Student: What surface does this nanobody cover on its target, a single-stranded DNA-binding protein from Acidimicrobiaceae? Here are the two chains.

Target: MRSNTTTTMTAAMAASRQSRGESVNQVTLIGRLISSPDLRETPSGKHVTTVRIAVQAGYHSGFFDVVLWGQAAEFATRYLTKGRLVYVAGRLNSRQWHATDASTRRTVEIVANRLQALSRKSAPAAPAA

Starting nanobody: QVQLQESGGGLVQAGGSLRLSCAASGNTISTWTVGWYRQAPGKEREFVAGIGKNATAYADSVKGRFTISRDNAKNTVYLQMNSLKPEDTAVYYCAARKSGSKEEYWGQGTQVTVSS

Tutor: It covers a helical patch carrying the target's Q71, E74, F75, R78 and Y79, and a neighbouring strand around L115 and A117. Numbering runs sequentially along each chain, without an antibody scheme. All structures and binding effects here are computed, and none is measured.

Student: The first round combines G52L and Y58N in the binder's CDR2. G52 only grazes the target's Q71 and F75, while Y58 hydrogen-bonds to R84 through its backbone. What happens?

Tutor: The variant is expected to be a weaker binder than the start, and its placement is uncertain. Leucine may need more room than glycine leaves, but either edit could be responsible.

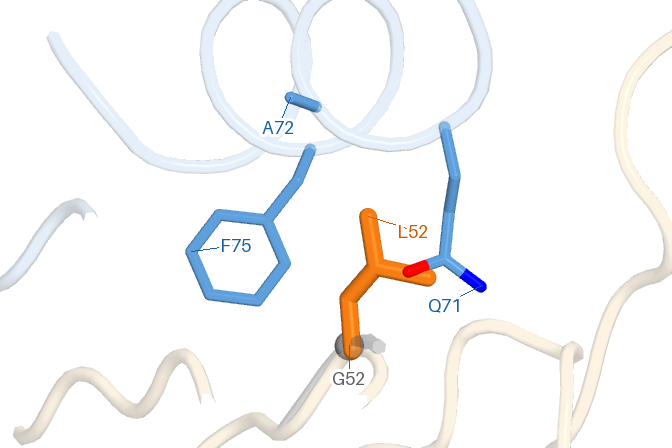
G52L overlaid on the earlier pose near Q71, A72 and F75, with the old side chain gray, the new one orange and target residues blue. Only one of the repeated predictions is pictured each time, with dashes for its possible hydrogen bonds; the text counts only contacts that most of the models share.

Student: What about E104F in CDR3, where the glutamate forms a salt bridge with the target's R78?

Tutor: Predicted affinity is lower. No reliable pose emerges, but phenylalanine cannot pair charges with arginine, which probably costs this design a useful attraction.

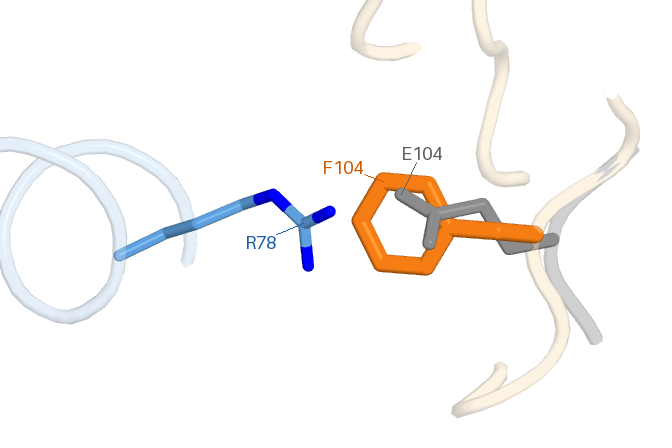
E104F overlaid on the earlier pose beside the target's R78.

Student: And T28S in CDR1? That threonine has no consistent contact with the target.

Tutor: Predicted binding is essentially unchanged, though the pose is in doubt. Removing a methyl group outside the interface plausibly matters little. The start remains the current lead.

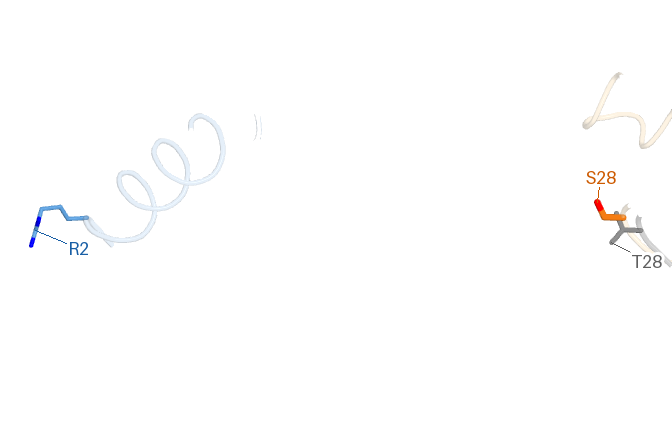
T28S, shown with the target's R2.

Student: In CDR3, R97 sits close to the target's R78, positive against positive. How does R97W fare?

Tutor: It is predicted to weaken binding, and the complex has no well-defined arrangement. Tryptophan removes the charge conflict, but its double ring may be too bulky here.

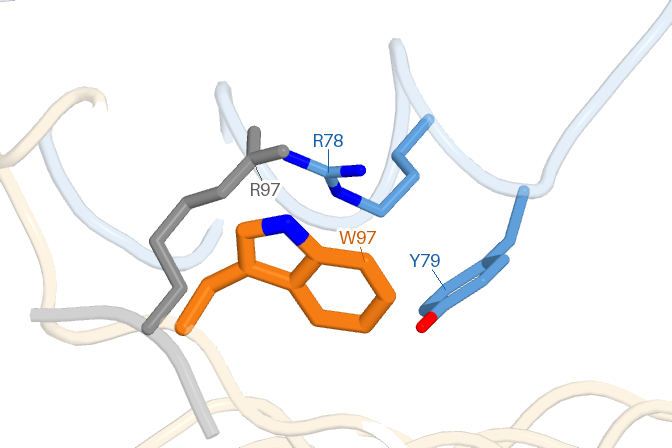
R97W, shown with the target's R78 and Y79.

Student: Next comes T31W with G52L. In CDR1, the backbone of T31 hydrogen-bonds to the target's Q71, and G52 lightly brushes Q71 and F75.

Tutor: That pair is a poorer predicted binder, with no trustworthy pose. Both edits add bulk near Q71, so crowding is possible. G52L has appeared in two predicted losses, but never alone.

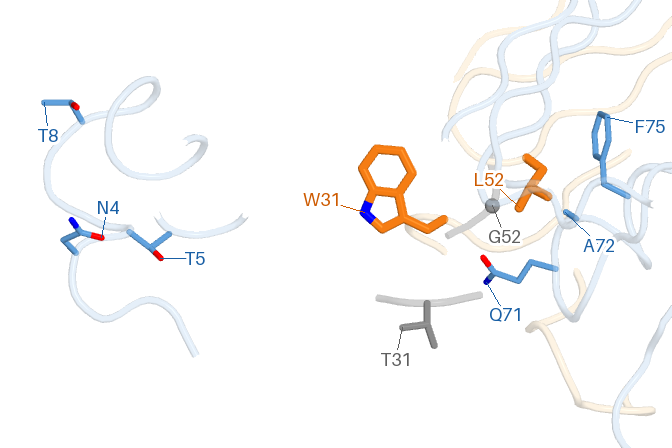
G52L and T31W, shown with target residues N4, T5, T8, Q71, A72 and F75.

Student: What does I51P do? This CDR2 isoleucine makes only glancing contact with the target's F75.

Tutor: It brings a predicted loss and leaves the docking unresolved. Proline restricts the backbone and removes its amide hydrogen, which could distort the approach to the CDR2 residues that meet the target.

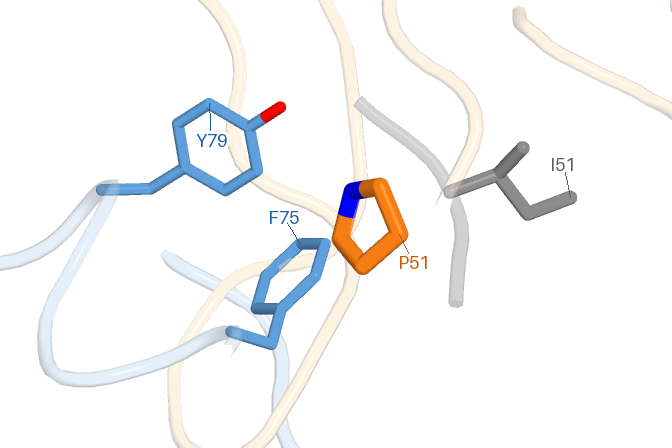
I51P overlaid on the earlier pose near the target's F75 and Y79.

Student: Further along CDR2, A55 rests against the target's F75 and L115. What about A55F?

Tutor: Predicted affinity falls, and the variant cannot be placed with confidence. The neighbours are hydrophobic, but a rigid aromatic ring may be the wrong size or shape to fit between them.

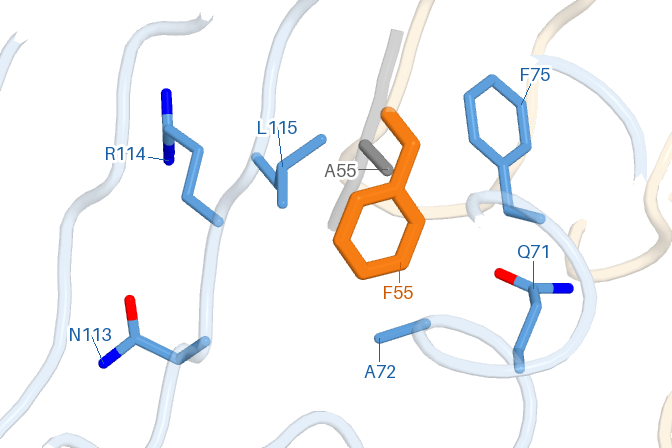
A55F amid target residues including Q71, A72, F75 and L115.

Student: Now T56I with Y58A, both in CDR2. T56 makes backbone-to-backbone hydrogen bonds with the target's L115 and A117, and Y58 has its backbone bond to R84.

Tutor: This is expected to be a much stronger binder, and both edits enter the current lead. I56 and A58 keep those same bonds, so the contacts do not explain the difference. Isoleucine favors an extended backbone and offers a nonpolar surface, while alanine might relieve crowding, but neither can be credited separately.

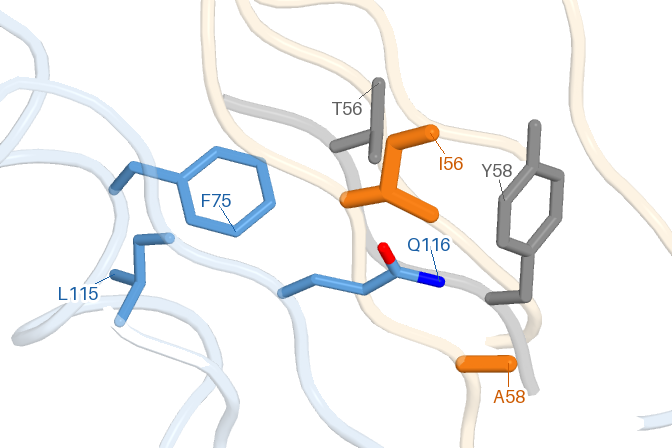
T56I and Y58A, shown with the target's F75, L115 and Q116.

Student: On that design, what do A57Q and A58Y do? The binder's A57 lies against the target's F75, and A58 bonds to R84 through its backbone.

Tutor: They cause a large predicted loss, with no dependable pose. Glutamine puts a longer, polar side chain where a methyl group met an aromatic ring, and tyrosine restores bulk at 58. Either could disturb the fit.

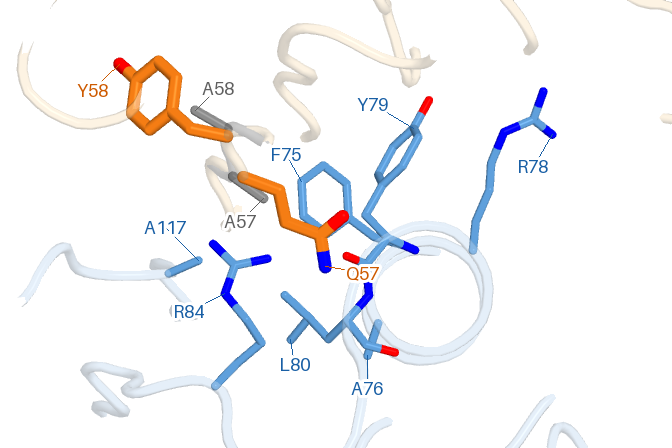
A57Q and A58Y overlaid on the earlier pose near target residues including F75, Y79 and R84.

Student: Back in CDR3, R97 still faces the like charge of the target's R78. What about R97Y?

Tutor: It is predicted to strengthen binding and joins the current lead. Y97 lies against R78, although that arginine loses its hydrogen bond to the binder's Y37 and its salt bridge with E104. Replacing repulsion with a ring that suits arginine's flat, charged end probably outweighs those losses. Tryptophan, tried in the starting design, suggests that not every ring fits.

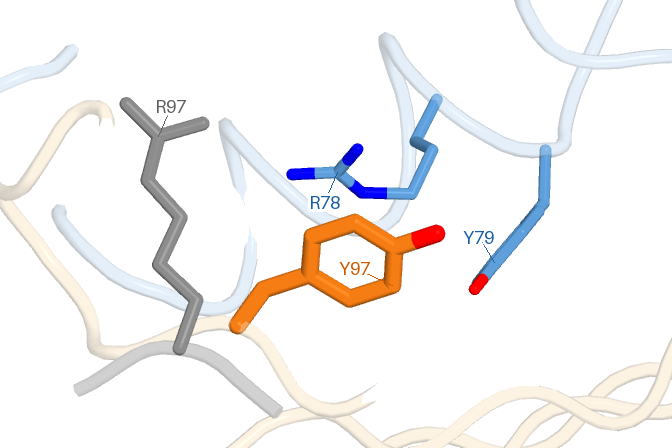
R97Y, shown with the target's R78 and Y79.

Student: Then Y97S, replacing the ring that lies against R78?

Tutor: Serine makes a poorer predicted binder. S97 hydrogen-bonds to R78, but the ring contact is gone, and the binder's T33 no longer packs against the target's F75. Both side chains are uncharged, so tyrosine's broader surface seems to contribute something beyond removing repulsion.

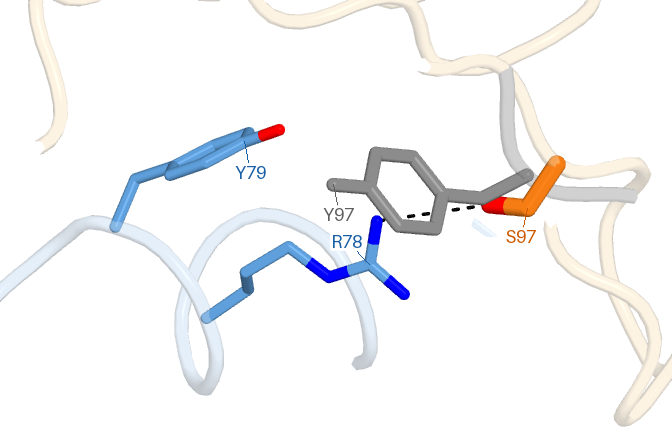
Y97S, shown with the target's R78 and Y79.

Student: How about N54D with I56T in CDR2? N54 touches the target's R114 and pairs backbones with L115. I56 pairs with L115 and A117, and here also leans on Q116.

Tutor: Predicted affinity is far lower. The backbone bonds survive, but the packing against R114 and Q116 disappears. This suggests that side chains matter along the strand, and that a negative charge near R114 guarantees nothing. The two effects cannot be separated.

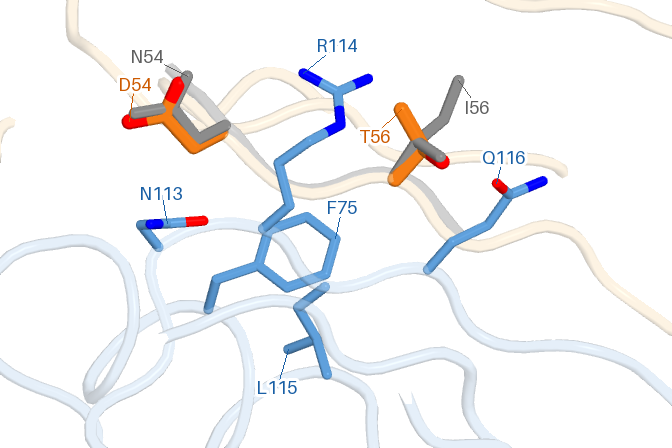
N54D and I56T beside target residues including R114, L115 and Q116.

Student: The binder's A55 still touches the target's F75 and L115. What comes of A55L?

Tutor: A predicted gain, and the edit is carried into the current lead. L55 keeps both contacts and reaches Q71 and A72, while the binder's T33 gains a hydrogen bond to Q71. Leucine probably fills the space between helix and strand better than alanine, and is smaller and more adaptable than the phenylalanine tried in the starting design.

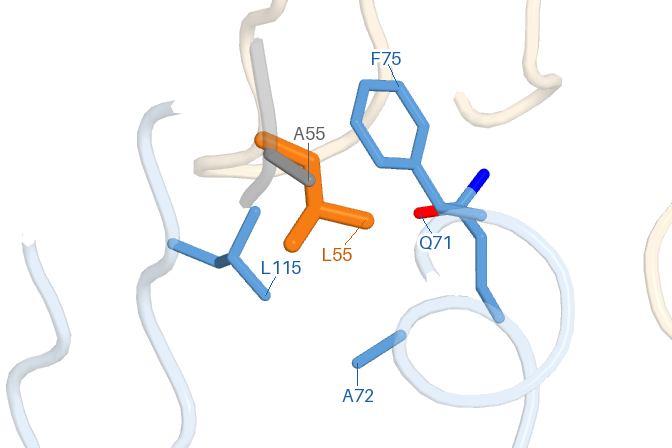
A55L among the target's Q71, A72, F75 and L115.

Student: Next is T31V in CDR1 with G50P in CDR2. T31 has its backbone bond to the target's Q71, and G50 just skims F75 and Y79.

Tutor: The result is expected to be a far weaker binder, without a convincing pose. Valine could in principle keep a backbone bond, whereas proline might disrupt the strand leading into CDR2. That makes G50P the likelier cause, though it is not isolated.

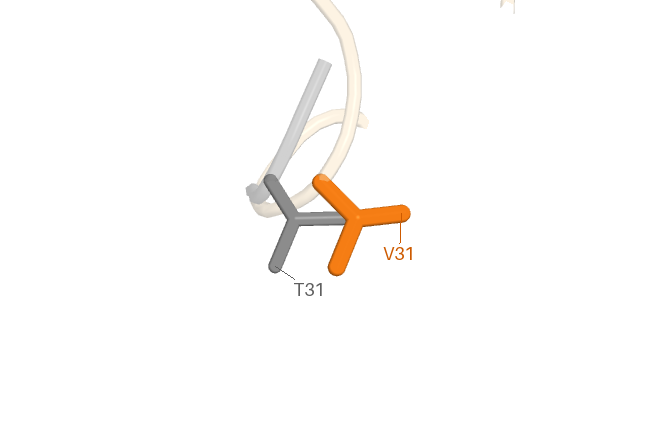
T31V overlaid on the earlier pose, with no target residue near enough to be drawn.

Student: And G35L with I56D? G35, in CDR1, has slight contact with the target's Y79, and I56 pairs backbones with L115 and A117.

Tutor: Together they are predicted to weaken binding greatly, and the binding arrangement is unclear. Leucine could crowd Y79, while aspartate is charged and poorly suited to strand pairing. Either or both may be at fault.

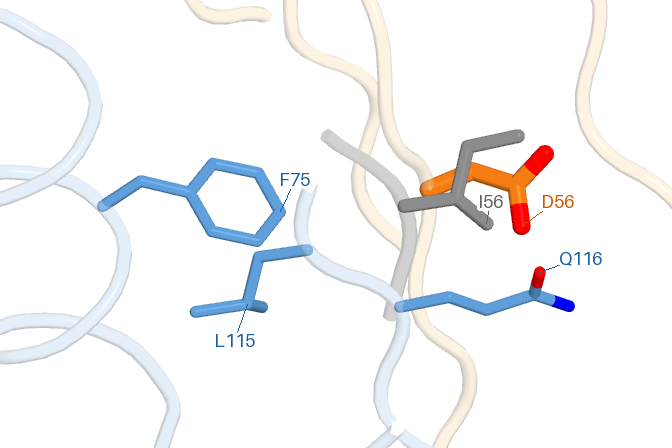
I56D overlaid on the earlier pose near the target's F75, L115 and Q116.

Student: What about G100A in CDR3, where the glycine backbone hydrogen-bonds to the target's E74?

Tutor: It is a much poorer predicted binder. A100 keeps that bond, but the binder's T33 loses its hydrogen bond to Q71 and Y37 stops packing against Y79. Glycine may permit a loop shape or close approach that alanine hinders, shifting contacts elsewhere.

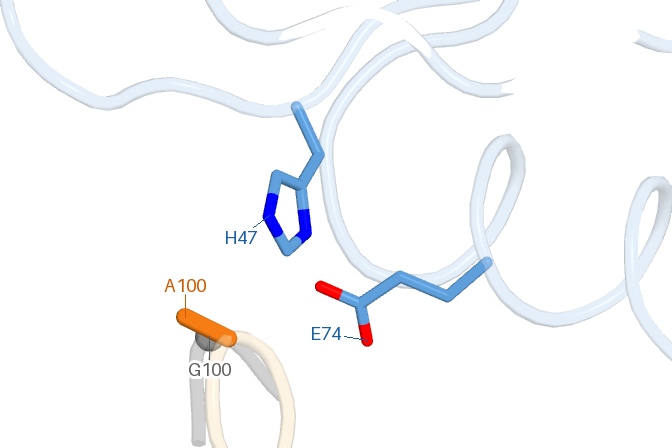
G100A, shown with the target's H47 and E74.

Student: Which design is best overall?

Tutor: The one carrying A55L, T56I, Y58A and R97Y. It is expected to be a much stronger binder than the start, and its interface is predicted with confidence.

Its sequence is: QVQLQESGGGLVQAGGSLRLSCAASGNTISTWTVGWYRQAPGKEREFVAGIGKNLIAAADSVKGRFTISRDNAKNTVYLQMNSLKPEDTAVYYCAAYKSGSKEEYWGQGTQVTVSS

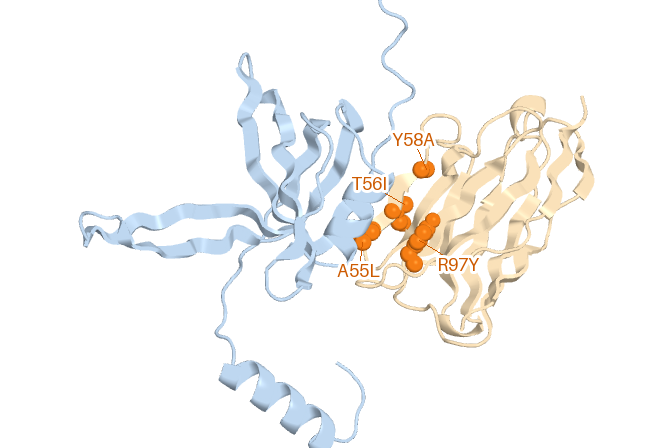
The final complex, with the target pale blue, the binder pale orange and side chains that differ from the start as orange spheres.

Student: So what does this target want from a binder?

Tutor: The predictions favor gripping the helix and strand together. Binder positions 54 and 56 pair backbones with the target's L115 and A117, preferably as asparagine and isoleucine, with alanine at 58 as part of that combination. Position 55 favors leucine, bridging helix and strand, and 97 favors tyrosine against R78.

Around these, the binder's T33 and A57 cover the target's F75, while T33 and the framework's Y37 and F47 meet Y79. T31, T33, K53 and S99 hydrogen-bond to Q71, and S99 and G100 to E74, with glycine preferred at 100.

The predictions argue against arginine or tryptophan at 97, phenylalanine at 55 and proline at 51. Replacing the glycines at 35, 50 and 52, enlarging A57, or putting aspartate at 54 or 56 also looks risky, though that evidence comes only from paired edits.